# An antibody Fv against an ArsR family transcriptional regulator

The binder covered a largely helical face of the target, an ArsR family transcriptional regulator, along with neighbouring loops. Aliphatic and aromatic side chains lay among acidic and basic ones on this surface.

Target sequence: MHEDVEEKIVCLLEEILKWIRFQGWRNVKDVLIDVLTDDLSKLIYHYSDGRSSREIAQKVSVSHVTVLRYWRKWAKVGIVEPIRVGGGTRYRKMFELEDFGIEVPEMEKEAEA

Starting Fv: VH: QVQLVQSGAEVKKPGSSVKVSCKASGGKISKLAISWVRQAPGQGLEWMGWINPYLDETNYAQKFQGRVIITADESSNTAYMELNSLKSEDTAVYYCAKVNFAVKMTEKGHVSAILDIWGQGTMVTVSS VL: DIVLTQTPLSLPVSLGDQASISCRSSQSLLDSNGKTYLHWYLQKPGQSPKLLIYKTSKLASGVPDRFSGSGSGTDFTLKISRVEAEDLGVYFCSQGSYTSPVTFGAGTKLELK

The predicted pose of the binder on its target:
Amino acid sequence: MHEDVEEKIVCLLEEILKWIRFQGWRNVKDVLIDVLTDDLSKLIYHYSDGRSSREIAQKVSVSHVTVLRYWRKWAKVGIVEPIRVGGGTRYRKMFELEDFGIEVPEMEKEAEA
Amino acid sequence: QVQLVQSGAEVKKPGSSVKVSCKASGGKISKLAISWVRQAPGQGLEWMGWINPYLDETNYAQKFQGRVIITADESSNTAYMELNSLKSEDTAVYYCAKVNFAVKMTEKGHVSAILDIWGQGTMVTVSS
Amino acid sequence: DIVLTQTPLSLPVSLGDQASISCRSSQSLLDSNGKTYLHWYLQKPGQSPKLLIYKTSKLASGVPDRFSGSGSGTDFTLKISRVEAEDLGVYFCSQGSYTSPVTFGAGTKLELK
């Protein structure tokens, strides 16, 4: 009897979470589309996976300051989260763009030598 | 569909300053990178700099460093280019253009600046 | 800064002719991956420049397929298979990145004989 009620509560919470996640995904997609307006921003976001700002900057051919400025802006709108690595703070993407139907700018297929 | 409309022609004296406006429609200036390019009469195109208002980030051509100030105002949806200490050789048509920073990834990104939408131009004449 | 040298500076043609315009950079535009990007703009008489070809070979929206671009490293070419009256004007090549200055060639005037 007490276990039956707990199982029903868990099931209802799981169903509520599913609907909350569904609505949240729509809002997330709208924010991602709104702030990731070009190939550069999409790629910097994609590579924000725990890499340092300098690693991302080198990979995408921008300054590390540009990456830090993107991180600051994205943290304010809630699409990146802070992580602590050594004595510094990095920002990591909270979402995979492909999960929201947003194409990551195509990696050029390996060119023939 | 983004459009860029610039302020009207200006006549200036040497040593003065000019501020050219570039109003965006069909998009928010805060989400557009805007470049400024000039063209002296009968001459080619000369890049002056750009602003990325989203990041509060500017990049100026070395020739204009210290004389040019590029800004954007979200409330008016307008970018501005101010050129100080005008000389007769600054007589030109001044264009604003939307910048698209295109990236091609292989092992590293190759970032390229593409000026895909241009304003109509603003003639600035500097005469004694 | 990278200097772009266009040849010829003036290209007189008859309608229906093939036209070829060259752009040569003072330094290789190759990155560490062997890829380079150069863009072409057309300025018709009395008008602002307009994007014509981007990423060396891709046509901008509304540009007819009689235009083509090719090249790599230091040597880039724009071709028009059959010149039409609306193709007349000055062609500029351009390069630049997020961290490096944008530069333009001096222009090639395509004009009727």

All structures and effects on binding described here came from computation, with nothing measured. Residues are numbered sequentially along each chain, not by an antibody convention. Each round made one swap in the template, the best design up to that point.

## 1. Heavy-chain Y54K

Heavy-chain Y54, in CDR-H2, rested against the target's V35, Y70 and K73, and its backbone hydrogen-bonded to K73. The Y54K variant was predicted to associate far less readily than the template and was dropped.

No reliable binding geometry emerged. Lysine probably failed to replace the ring's broad packing surface, and it would have brought a positive charge near the target's K73.

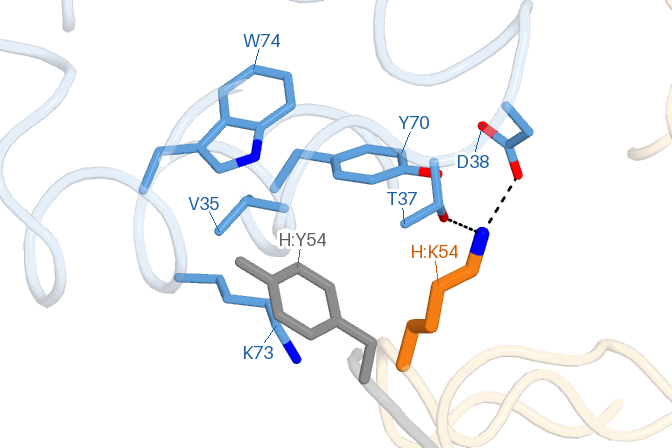
Heavy-chain Y54K near target V35, Y70 and K73, with the old side chain gray, the new one orange and target residues blue. In every panel, a dashed line is a polar contact in that particular model; the discussion ignores those that don't recur across predictions.

## 2. Heavy-chain A102N

Heavy-chain A102, in CDR-H3, only grazed the target's D39. The computed consequence of A102N for complex formation was a loss, so the template stood.

Asparagine found no lasting partner, and heavy-chain Y54 lost its packing against target V35. The larger, polar group may have disturbed the fit without earning a hydrogen bond in return.

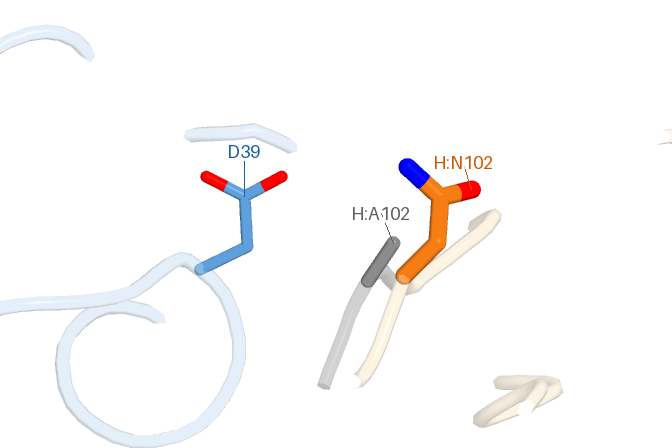
Heavy-chain A102N beside target D39.

## 3. Heavy-chain K31R

Heavy-chain K31, in CDR-H1, formed a salt bridge with the target's D34. Under K31R the modelled interface became stronger, and this variant became the template.

Arginine kept the salt bridge, packed against D34 and hydrogen-bonded to its backbone. The flat guanidinium group, with its several donors, apparently engaged the aspartate more fully than lysine's amine had.

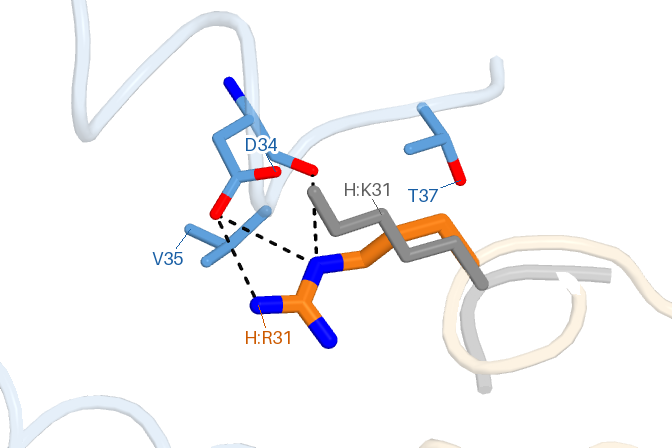
Heavy-chain K31R with target D34, V35 and T37.

## 4. Heavy-chain L55F

Heavy-chain L55, in CDR-H2, lay against the target's R69 and Y70. For the L55F variant, predicted affinity declined steeply, and leucine was retained.

The complex could not be modelled with confidence. Although phenylalanine can stack with arginine and tyrosine, its rigid ring may have been too large for the space here.

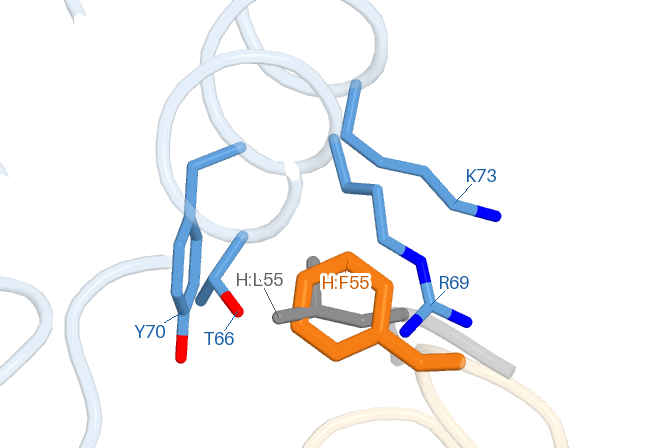
Heavy-chain L55F among target T66, R69, Y70 and K73.

## 5. Light-chain T99I

Light-chain T99, in CDR-L3, touched the target's V62. T99I was essentially binding-neutral in the prediction, and the template kept threonine.

Isoleucine made the same contact. Both residues are β-branched, and that shared shape seemed sufficient, with no evident reward for extra hydrophobicity.

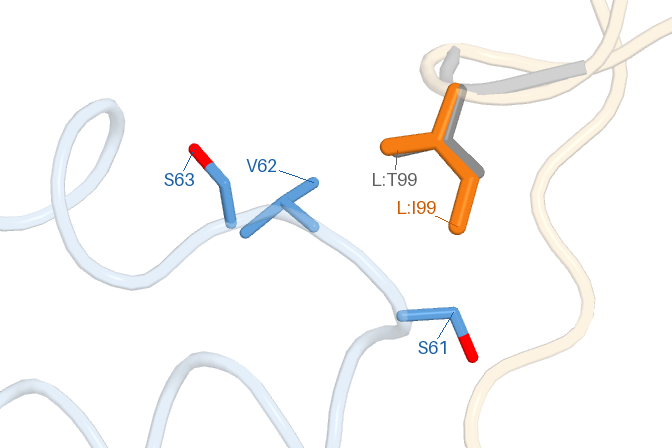
Light-chain T99I near target S61, V62 and S63.

## 6. Heavy-chain R31V

Heavy-chain R31 held the target's D34 through charge, packing and a hydrogen bond. Carrying R31V, the binder was expected to attach less firmly, so arginine stayed.

Valine packed against target V35 and T37, and its backbone hydrogen-bonded to T37. The D34 contacts disappeared, however, as did the packing of light-chain Y98 against target V62. The new contacts were probably poor compensation for an ion pair.

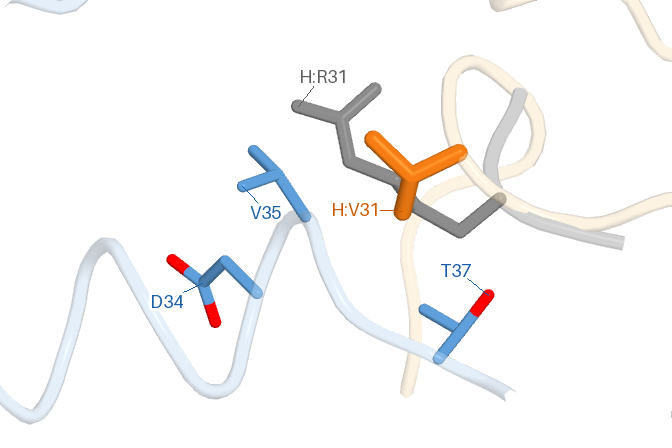
Heavy-chain R31V with target D34, V35 and T37.

## 7. Heavy-chain V111F

Heavy-chain V111, in CDR-H3, made only glancing contact with the target's L40, V60 and S61. The V111F variant was computed to associate much less readily than the template and was set aside.

It yielded no dependable docking arrangement. Light contact need not mean spare room, and the ring may have crowded the target or its own loop.

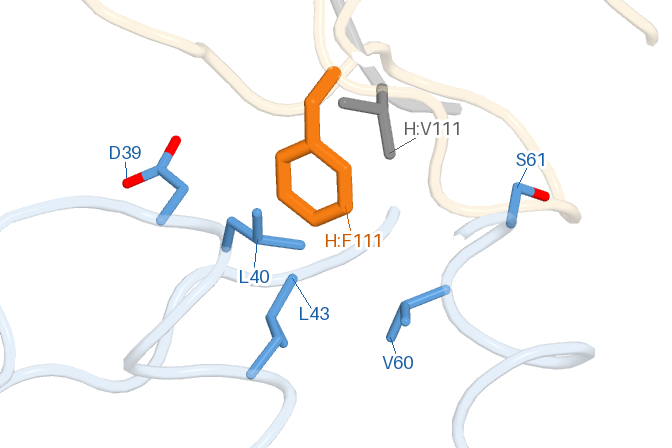
Heavy-chain V111F near target L40, L43, V60 and S61.

## 8. Heavy-chain F101Y

Heavy-chain F101, in CDR-H3, packed against the target's L40, and their backbones shared a hydrogen bond. F101Y brought a predicted loss in complex formation and was not carried forward.

Tyrosine preserved both interactions, and heavy-chain D56 gained a salt bridge with target K73, so the contacts did not explain the result. One possibility was the cost of shedding water from the added hydroxyl.

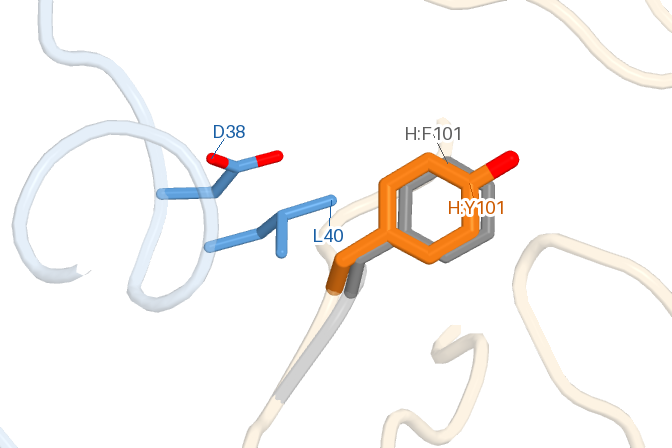
Heavy-chain F101Y beside target D38 and L40.

## 9. Heavy-chain G109K

Heavy-chain G109, in CDR-H3, used its backbone to hydrogen-bond with the target's K59 backbone and with S61. Under G109K the computed interface became weaker, and glycine remained.

The lysine side chain took over, bonding to target S61 and the backbones of Q58 and K59, and packing against K59. Heavy-chain M105 also gained backbone bonds with target E106 and E108. Yet glycine's own backbone bonds were gone, suggesting that the loop favored a conformation most accessible to glycine.

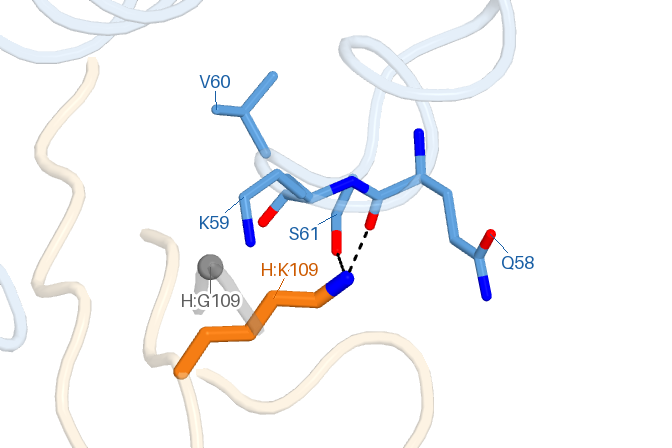
Heavy-chain G109K along target Q58, K59, V60 and S61.

## 10. Heavy-chain M105L

Heavy-chain M105, in CDR-H3, nestled among the target's L43, Y47, K59 and E106. Modelled affinity fell sharply for the M105L variant, which was discarded.

Leucine kept these contacts except the one with K59. Elsewhere, the heavy-chain R31 backbone bonded to target T37, and heavy-chain V111 packed against target L40. The site probably suited methionine's long, flexible chain better than a shorter, branched one, though the contacts only partly accounted for so large a drop.

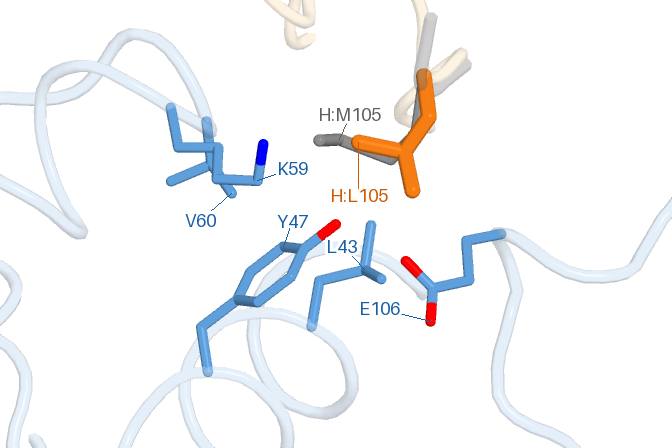
Heavy-chain M105L among target L43, Y47, K59 and E106.

## 11. Heavy-chain R31N

The template's heavy-chain R31 was paired with the target's D34, reaching both its carboxylate and its backbone. R31N was a predicted loss for binding, and the template was unchanged.

Asparagine hydrogen-bonded to both parts of D34, and its backbone bonded to target T37, while heavy-chain K104 gained packing against target E108. The salt bridge was missing, as it had been with valine, which suggested that positive charge mattered here.

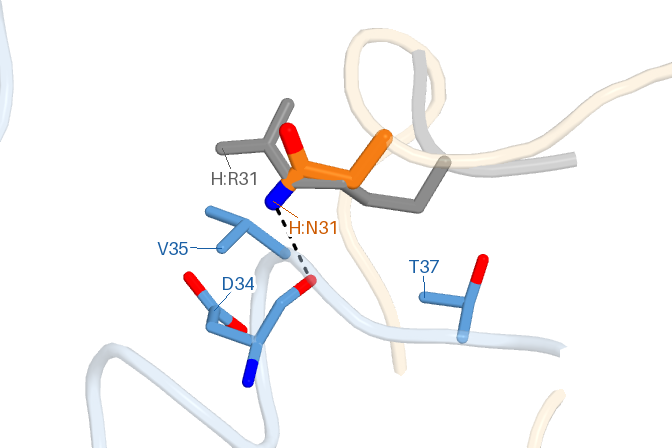
Heavy-chain R31N with target D34, V35 and T37.

## 12. Heavy-chain A113L

Heavy-chain A113, in CDR-H3, had no persistent contact with the target. With A113L, the binder was predicted to attach more firmly, and this variant became the template.

Leucine made no lasting target contact either, but heavy-chain M105 gained a backbone bond with target E108. That bond had also appeared with G109K, so it was no guarantee of improvement. Leucine may have acted indirectly, by supporting the loop's bound shape.

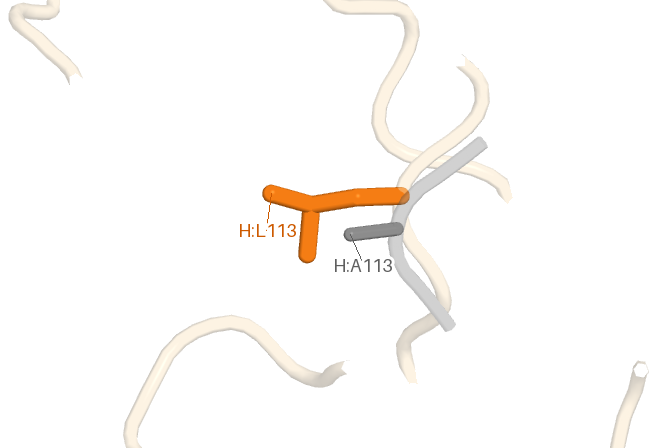
Heavy-chain A113L, with no target residue close enough to be drawn.

## 13. Heavy-chain Y54W

Heavy-chain Y54 still lay against the target's V35, Y70 and K73. The Y54W variant was expected to associate less readily than the template, so tyrosine was kept.

Tryptophan touched the same residues, but heavy-chain E57 lost its packing against target T66. An aromatic ring seemed better tolerated than lysine, although the bulkier indole may have nudged CDR-H2 out of position.

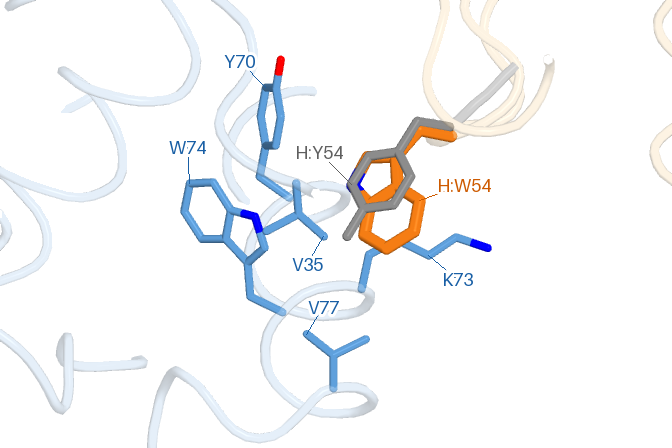
Heavy-chain Y54W near target V35, Y70, K73 and W74.

## 14. Heavy-chain G109A

Heavy-chain G109 retained its backbone bonds to the target's K59 and S61. The modelled consequence of G109A for complex formation was a large loss, and the swap was rejected.

Alanine preserved those bonds and packed against target V60, while heavy-chain R31 regained a bond to the target's D34 backbone. However, heavy-chain F101 and V103 lost their backbone bonds to target L40 and D39, respectively, and heavy-chain E57 lost its packing against target T66. Since lysine had also fared poorly, even a small side chain here seemed to alter how the loop sat.

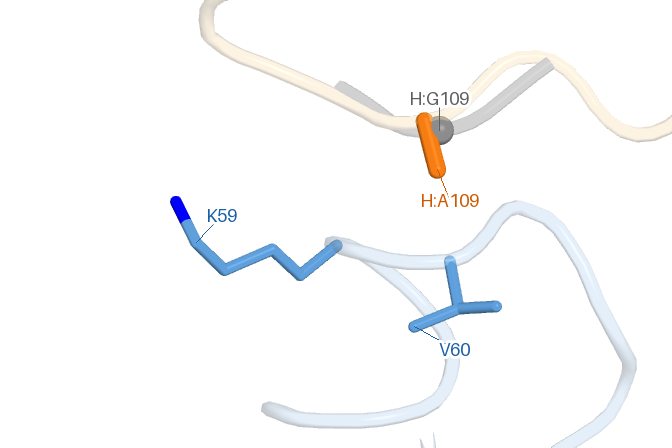
Heavy-chain G109A beside target K59 and V60.

## What the predictions favored

The best design carried heavy-chain K31R/A113L. It was predicted to bind better than the starting Fv, with moderate confidence in the modelled interface.

Final Fv: VH: QVQLVQSGAEVKKPGSSVKVSCKASGGKISRLAISWVRQAPGQGLEWMGWINPYLDETNYAQKFQGRVIITADESSNTAYMELNSLKSEDTAVYYCAKVNFAVKMTEKGHVSLILDIWGQGTMVTVSS VL: DIVLTQTPLSLPVSLGDQASISCRSSQSLLDSNGKTYLHWYLQKPGQSPKLLIYKTSKLASGVPDRFSGSGSGTDFTLKISRVEAEDLGVYFCSQGSYTSPVTFGAGTKLELK

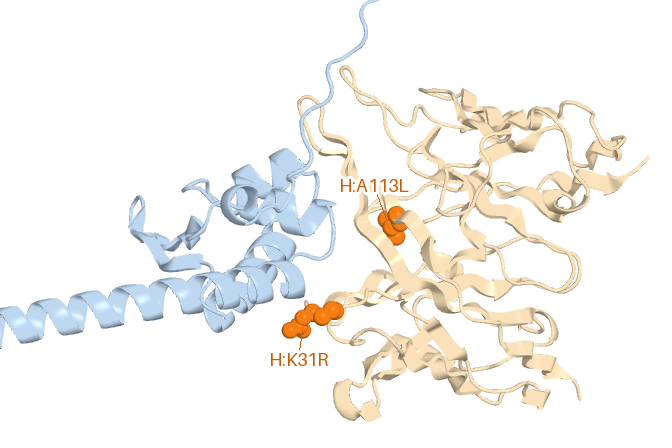
The final complex, with the target pale blue, the binder pale orange and the side chains at heavy-chain K31R/A113L as orange spheres.

On the heavy chain, the predictions favored arginine at 31 for the target's D34, tyrosine at 54 against target V35, Y70 and K73, and leucine at 55 against target R69 and Y70. In CDR-H3 they favored phenylalanine at 101 against target L40, methionine at 105 against target L43 and Y47, glycine at 109 beside target K59 and S61, and leucine at 113, away from the target.

Other contacts supported the final model but were never varied. Heavy-chain E57 paired with target R69, heavy-chain V103 and light-chain Y98 packed around target L40, light-chain K55 paired with target D39, and light-chain Y37 bonded to target E108.

The heavy-chain changes to avoid, by these predictions, were loss of charge at 31, lysine at 54, larger residues at 54, 55, 101, 102 and 111, branching at 105, and a side chain at 109. Close fit and loop shape appeared to matter more than added contacts.